The starting design, a helical minibinder of 93 residues, had no well-defined position on its target, the PilZ domain of mannuronan synthase from Pseudomonas aeruginosa. All structures and binding effects described here were computed rather than measured.

Target sequence: QRQFARVKLPARIRYIGANREGVDARLLDLSAGGFAFTASGAPIQPGDLYKGKLLFQVDSISFSLEVEFQVRSVDPASRRVGCEFQNLKPREVAALRYLIT

Starting design: NIKKRTLRSMMKKVEALLQLFFADDDKGLLKEAAKLAKEIEKVNKSIYKDMQKFQALVDKSVNENLEDDVDMPEKIIRQLKKVGISLKKLLNQ

A model of the two together, with the target as the first chain:
Amino acid sequence: QRQFARVKLPARIRYIGANREGVDARLLDLSAGGFAFTASGAPIQPGDLYKGKLLFQVDSISFSLEVEFQVRSVDPASRRVGCEFQNLKPREVAALRYLIT
Amino acid sequence: NIKKRTLRSMMKKVEALLQLFFADDDKGLLKEAAKLAKEIEKVNKSIYKDMQKFQALVDKSVNENLEDDVDMPEKIIRQLKKVGISLKKLLNQ
Repeated sequence: QRQFARVKLPARIRYIGANREGVDARLLDLSAGGFAFTASGAPIQPGDLYKGKLLFQVDSISFSLEVEFQVRSVDPASRRVGCEFQNLKPREVAALRYLIT
Repeated sequence: NIKKRTLRSMMKKVEALLQLFFADDDKGLLKEAAKLAKEIEKVNKSIYKDMQKFQALVDKSVNENLEDDVDMPEKIIRQLKKVGISLKKLLNQ
């Protein structure tokens, strides 16, 4: 079975992080299961759970998707933060799987 | 030539339909889809046919048991994406 590789899209995640600090970051990658970005300033650690807004375009169609995600990894050197989506609805899973392939 | 402002407005409405779909607001989705279809009909018959196909898929999704068609959400998104792509092509002419 063909696995779904992560893709580079002009996509961003916006969420309220620690200390009520707003975070707006460009994604390094995005898949149906999660995403990664580079942390800037605000404390973030594995296990953190956030609600945010995923913003991206596919074929000139823009949309936003309200998501819940859990931080799964933080690379101290690169500050790469790996995240996993939580509780996606079937329509949201279908959208991510189809639109990004 | 079709006015670019009109096409950009239609593309924004395609984005709004996708948001209504994600919100599980099927009544709002069908209502706004019908409005957009009327606008598209005045502009391009081929795109109008594609929009009618989208409306039919949504109607089927709302009125039928989706357990037998696990791919219906993807079919709906694919059809709407086709409409958006076609509108984008007109805008860029």

Each candidate was made from the running best and compared with it. Mutated residues always belong to the binder, and their partners are marked as the target's.

The first candidate combined Asp24 to Gly in a loop, Gln52 to Lys in helix 3 and Met72 to Gln in helix 4. None of the old residues had assignable contacts. Predicted affinity was essentially unchanged, and the binder's placement remained uncertain.

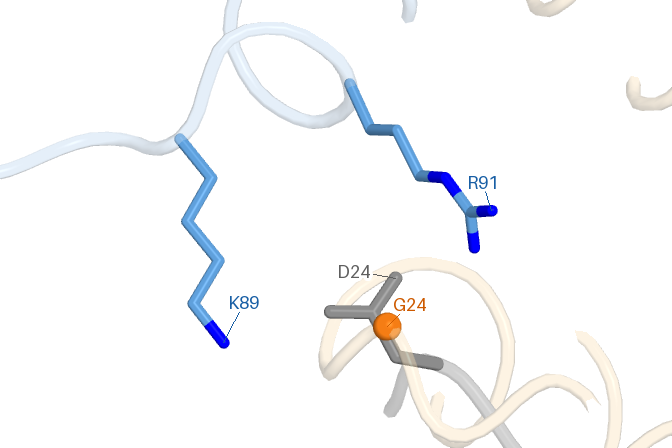
Asp24 to Gly with target Lys89 and Arg91; in close-ups the old side chain is gray, the new one orange and target residues blue. The close-ups each come from a single predicted structure, whose polar contacts are dashed; the text follows the consensus of the predictions, so the two can differ.

Next came Lys45 to Pro in helix 3 and Lys88 to Val in helix 4, again without known partners. This candidate ranked lower. It had no reliable pose to explain why, although proline may have disrupted its helix.

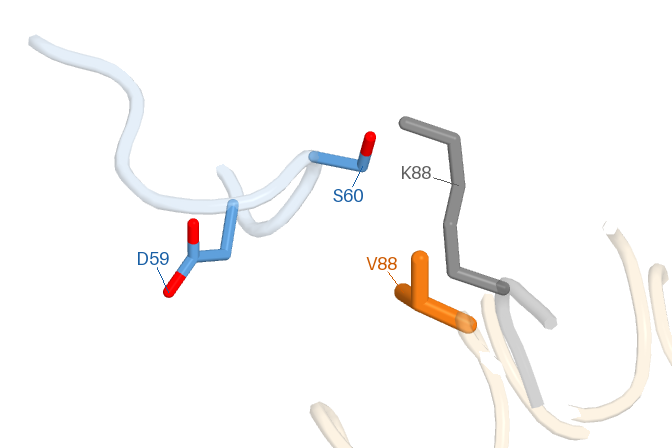
Lys88 to Val, with target Asp59 and Ser60.

Lys88 to Val was then paired with Met11 to Ile in helix 1. The predicted effect was positive, and this became the running best. The binder now had a defined pose, with Val88 against target Ser60 and Ile11 grazing target Ser60 and Ile61. Neither mutation was tested alone, so neither could take the credit.

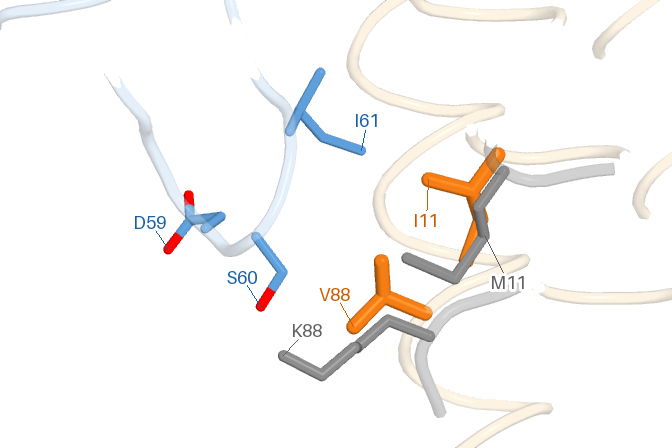
Lys88 to Val and Met11 to Ile, with target Asp59, Ser60 and Ile61.

Asp24 to Gly was joined by Gly28 to Lys in helix 2 and Val62 to Ile in helix 3. Only Asp24 had steady partners, forming salt bridges with target Lys89 and Arg91. The set was computed to be unfavorable. Gly24 merely brushed target Arg91, and the other two still made no lasting contact, leaving the cause unclear.

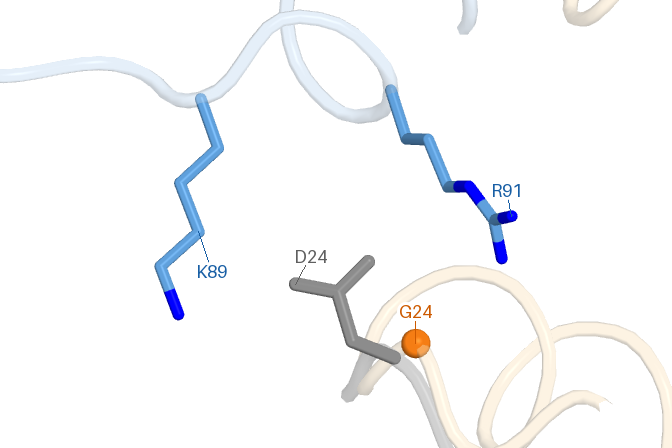
Asp24 to Gly, with target Lys89 and Arg91.

Another candidate carried Ile11 to Leu, Asp24 to Trp and, in helix 4, Gly84 to Leu. Ile11 and Gly84 had both lightly touched target Ile61, while Asp24 held its salt bridges. Predicted affinity was lower. Both leucines met target Ile61 and Trp24 lay against target Arg91, but binder Glu15 and Gln19 lost their hydrogen bonds to the target backbone. The added bulk may have displaced helix 1.

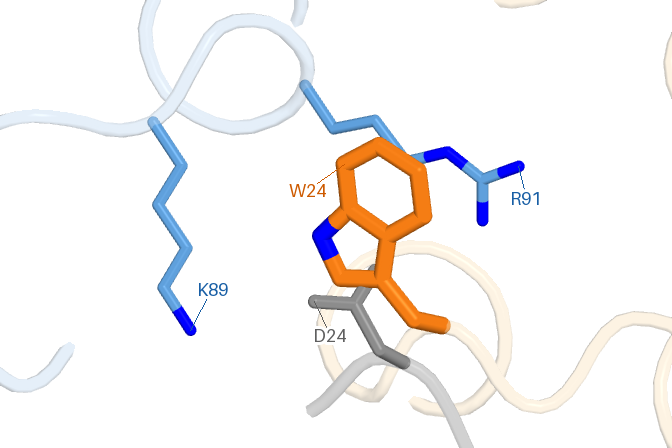
Asp24 to Trp, with target Lys89 and Arg91.

Glu15 to Thr altered a helix 1 residue that rested on target Ser62 and hydrogen-bonded to its backbone. The mutation was predicted to destabilize the complex, and the pose became uncertain. Threonine was probably too short to reach the target strand.

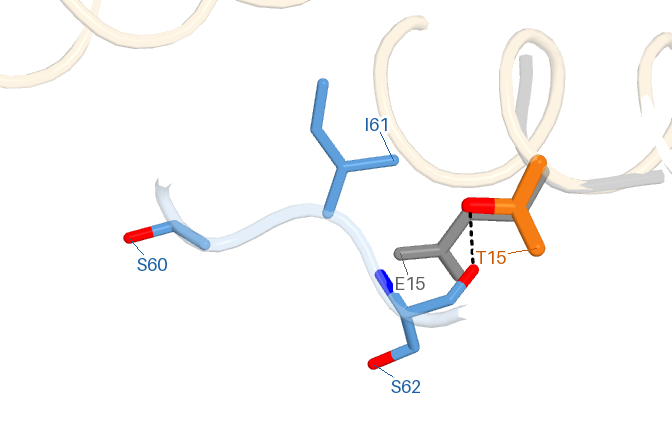
Glu15 to Thr, with target Ser60, Ile61 and Ser62.

Asp24 to Gly was also made alone, removing the carboxylate paired with target Lys89 and Arg91. The predicted effect was neutral. Gly24 only skimmed target Arg91, suggesting that these salt bridges contributed little overall, as is common for solvent-exposed ion pairs.

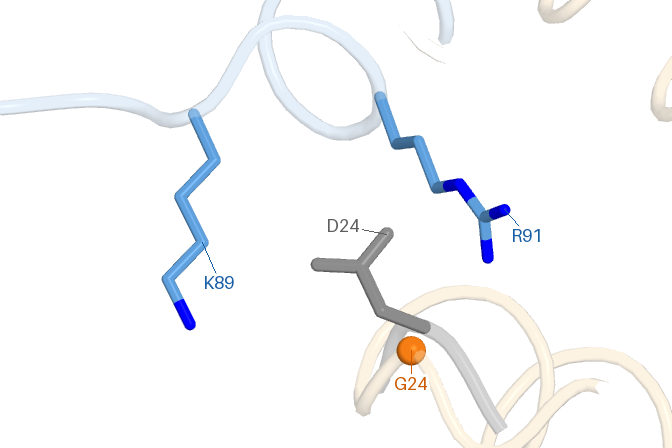
Asp24 to Gly, with target Lys89 and Arg91.

Asp24 to Trp, at the same salt-bridging position, was combined with Glu74 to Phe in helix 4, where glutamate lay against target Ala94. The pair ranked lower. No dependable pose remained to show which aromatic side chain was responsible.

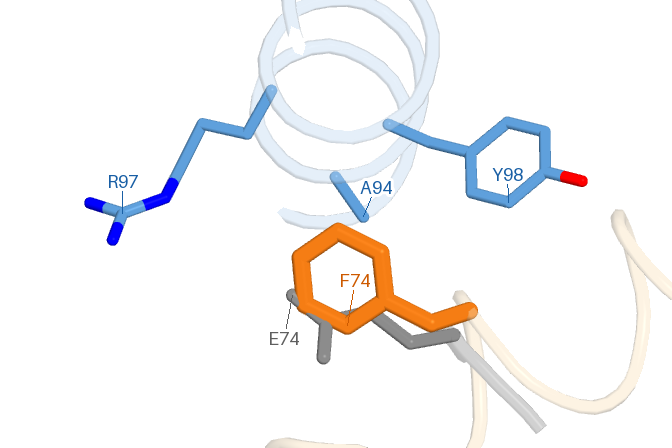
Glu74 to Phe, with target Ala94, Arg97 and Tyr98.

Ile11 to Gln put a polar side chain where isoleucine had grazed target Ser60 and Ile61. The candidate ranked about level. Gln11 kept a faint contact with target Ser60, so this position appeared not to require a hydrophobic residue.

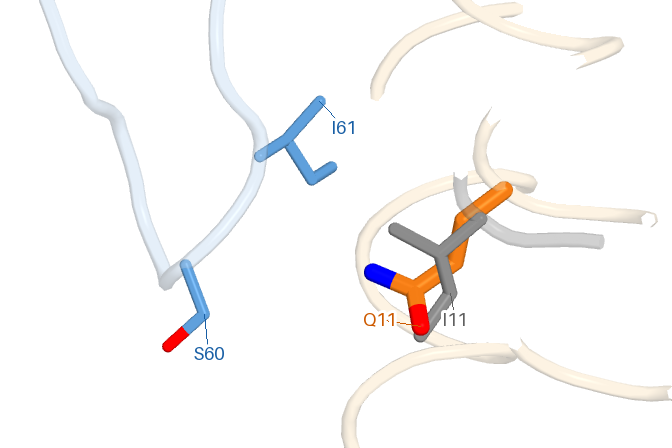
Ile11 to Gln, with target Ser60 and Ile61.

Gln19 to His and Val88 to His came together. Gln19, in helix 1, had hydrogen-bonded to the backbone of target Ser64, and Val88 had rested on target Ser60. The predicted effect was negative. His88 bonded to the backbone of target Ser60, but His19 found no steady partner and binder Phe22 left target Phe63, possibly reflecting a poorer fit of helix 1.

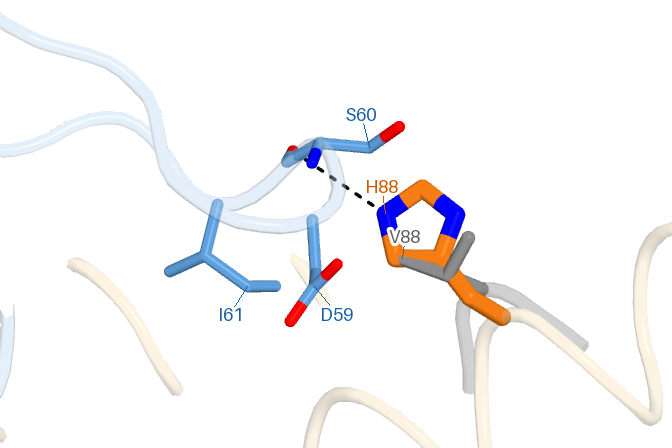
Val88 to His, with target Asp59, Ser60 and Ile61.

Gln19 to Ala alone removed the side chain that met target Ser64. Predicted affinity hardly moved. Ala19 made no lasting contact, so that hydrogen bond appeared dispensable.

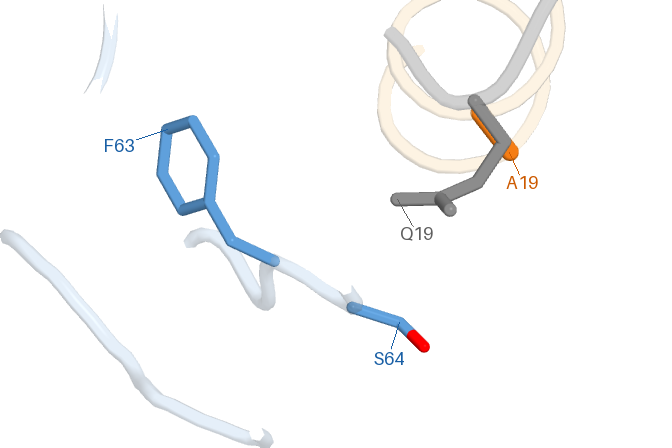
Gln19 to Ala, with target Phe63 and Ser64.

Ile11 to Ser and Val88 to His, both beside target Ser60, accompanied Ile77 to Phe in helix 4, where isoleucine sat on target Ala94, Ala95 and Leu99. The combination was computed to be neutral. Ser11 lost contact, His88 hydrogen-bonded to target Ser60, and Phe77 reached target Phe63, Ala95, Tyr98 and Leu99. This nonpolar patch apparently had room for a ring.

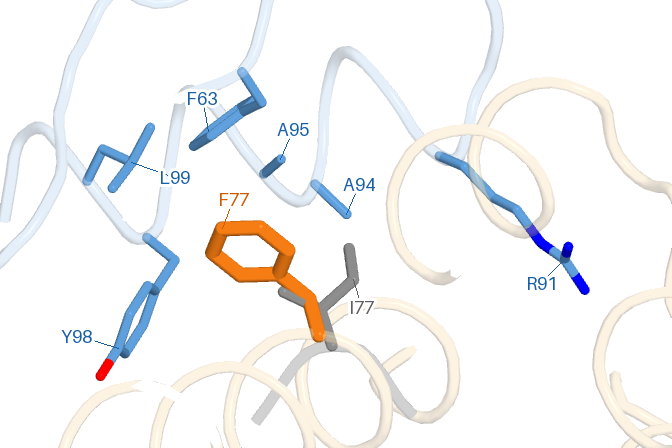
Ile77 to Phe, with target Phe63, Arg91, Ala94, Ala95, Tyr98 and Leu99.

Phe22 to Asp in helix 1 was paired with Glu74 to Ile. Phe22 had covered target Phe63, Leu65 and Ala95, while Glu74 touched target Ala94. Predicted affinity was far lower, and the pose was no longer defined. Charge on a hydrophobic patch, loss of the acid at 74, or both could have been responsible.

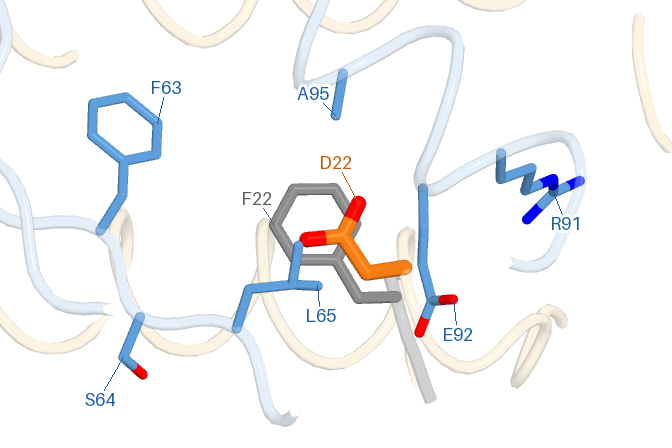
Phe22 to Asp, with target Phe63, Ser64, Leu65, Arg91, Glu92 and Ala95.

Asp26 to Gln in helix 2 came with Ile77 to Asp. Asp26 had formed a salt bridge with target Arg91, and Ile77 had lain on target Ala94, Ala95 and Leu99. This candidate was computed to be strongly unfavorable and had no clear placement. Burying a carboxylate at 77 was a plausible cost, though not separable from the lost salt bridge.

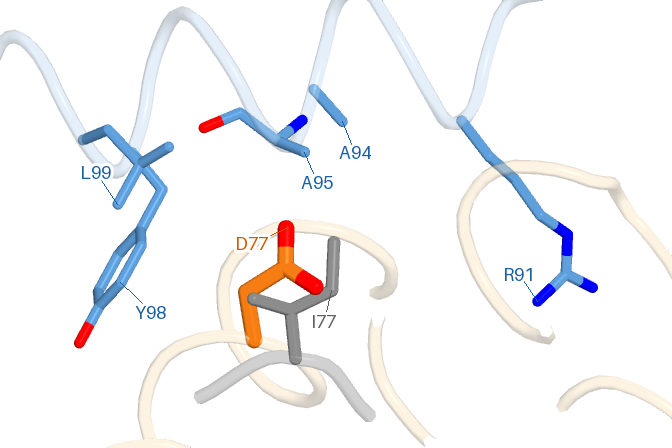
Ile77 to Asp, with target Arg91, Ala94, Ala95, Tyr98 and Leu99.

Phe22 to Asp and Ile77 to Val next changed both residues on the nonpolar patch around target Ala95. The ranking stayed about the same. Asp22 met target Leu65 and Glu92 and made a backbone hydrogen bond to target Lys89, while Val77 kept isoleucine's partners and added target Tyr98. Aspartate at 22 was therefore tolerable here, suggesting that Glu74 to Ile had contributed to the earlier drop or that valine compensated.

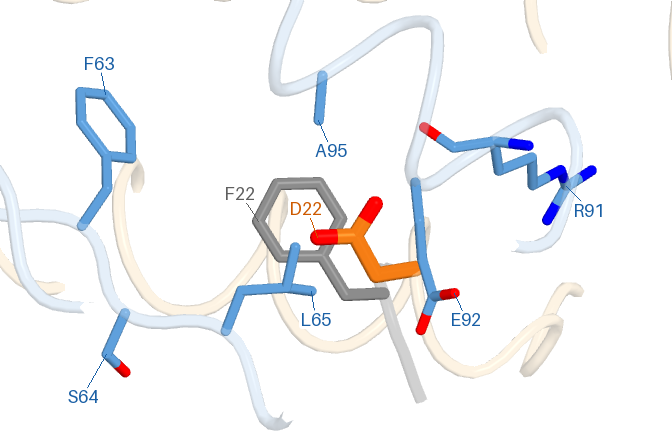
Phe22 to Asp, with target Phe63, Ser64, Leu65, Arg91, Glu92 and Ala95.

Pro73 to Asp changed a helix 4 residue that lightly touched target Arg91 and Ala94. It was predicted to stabilize the complex greatly and gave the new running best. Asp73 formed a salt bridge with target Arg91, while binder Asp68 and Val70 settled onto target Pro90, with Val70 also reaching target Val93. Charge pairing probably helped, and removing proline may have let the helix seat more closely.

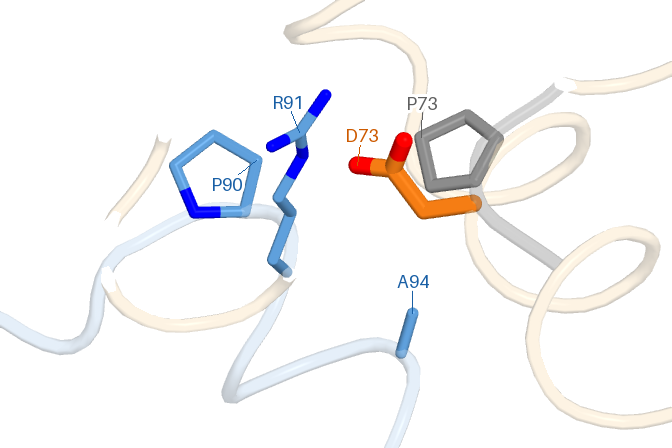
Pro73 to Asp, with target Pro90, Arg91 and Ala94.

Phe21 to Trp in helix 1 was combined with Val70 to Phe in helix 4. Phe21 had lain against target Arg91 with a backbone hydrogen bond, and Val70 had contacted target Pro90, Val93, Ala94 and Arg97. The candidate ranked far lower. Trp21 kept the old contacts, but Phe70 and binder Asp68 both lost target Pro90, suggesting that extra bulk spoiled a close fit.

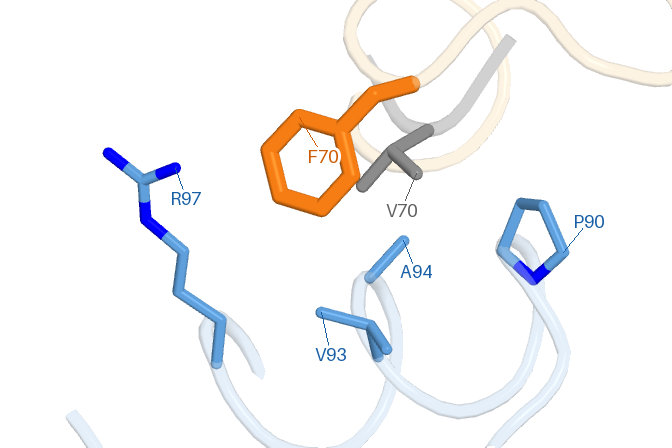
Val70 to Phe, with target Pro90, Val93, Ala94 and Arg97.

Ile85 to Lys replaced a helix 4 residue resting on target Asp59. There was no appreciable predicted effect. Lys85 only grazed that aspartate, forming no salt bridge despite the opposite charges.

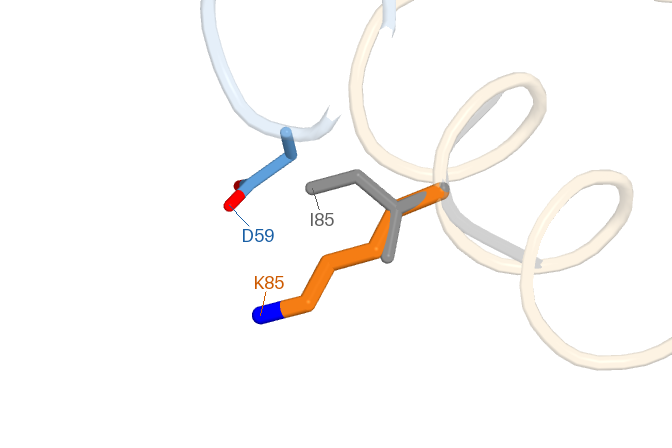
Ile85 to Lys, with target Asp59.

Asp24 to Gly was made with Glu67 to Asp in a loop and Lys81 to Met in helix 4. Asp24 had paired with target Lys89 and Arg91, Glu67 had skimmed target Arg91, and Lys81 had contacted target Val58 and Tyr98 while salt-bridging target Asp59. Predicted affinity was much higher, and all three were carried forward. Gly24 and Asp67 made only glancing contacts, whereas Met81 lay among target Val58, Ile61 and Tyr98. Methionine plausibly suited these hydrophobic neighbors better, although its contribution was not isolated.

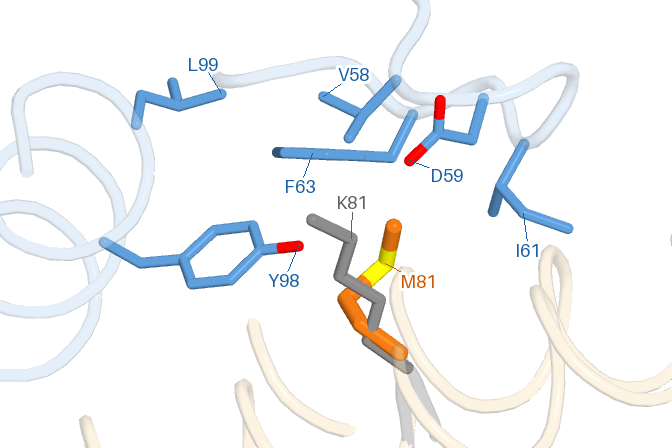
Lys81 to Met, with target Val58, Asp59, Ile61, Phe63, Tyr98 and Leu99.

This candidate was the best overall, ranking far above the start with a confidently predicted interface. It carried Met11 to Ile, Asp24 to Gly, Glu67 to Asp, Pro73 to Asp, Lys81 to Met and Lys88 to Val.

Final design: NIKKRTLRSMIKKVEALLQLFFAGDDKGLLKEAAKLAKEIEKVNKSIYKDMQKFQALVDKSVNENLDDDVDMDEKIIRQLMKVGISLVKLLNQ

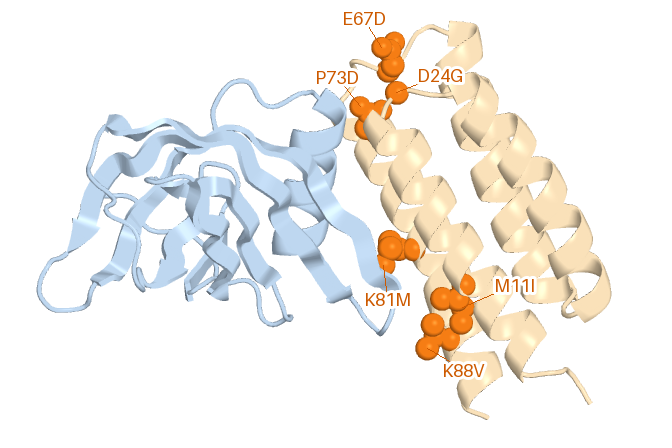
The final complex, with the target pale blue, the binder pale orange and side chains that differ from the start as orange spheres.

The predictions favored a binder that covered this target's nonpolar patch with helices 1 and 4 and met its arginines with acids. Binder Asp73, the clearest single gain, joined Asp26 at target Arg91, while binder Asp71 and Glu74 paired with target Arg97. Binder position 77 suited a hydrophobic side chain, 70 a compact one and 81 apparently methionine, and glutamate was preferred to threonine at 15 for reaching the target backbone. Binder Phe22 made broad contacts but was replaceable in one setting, and positions 11, 19, 24 and 85 allowed some variation. The predictions disfavored combinations that put charge at 77, hydrophobic residues at 74, or larger rings at 21, 24 and 70.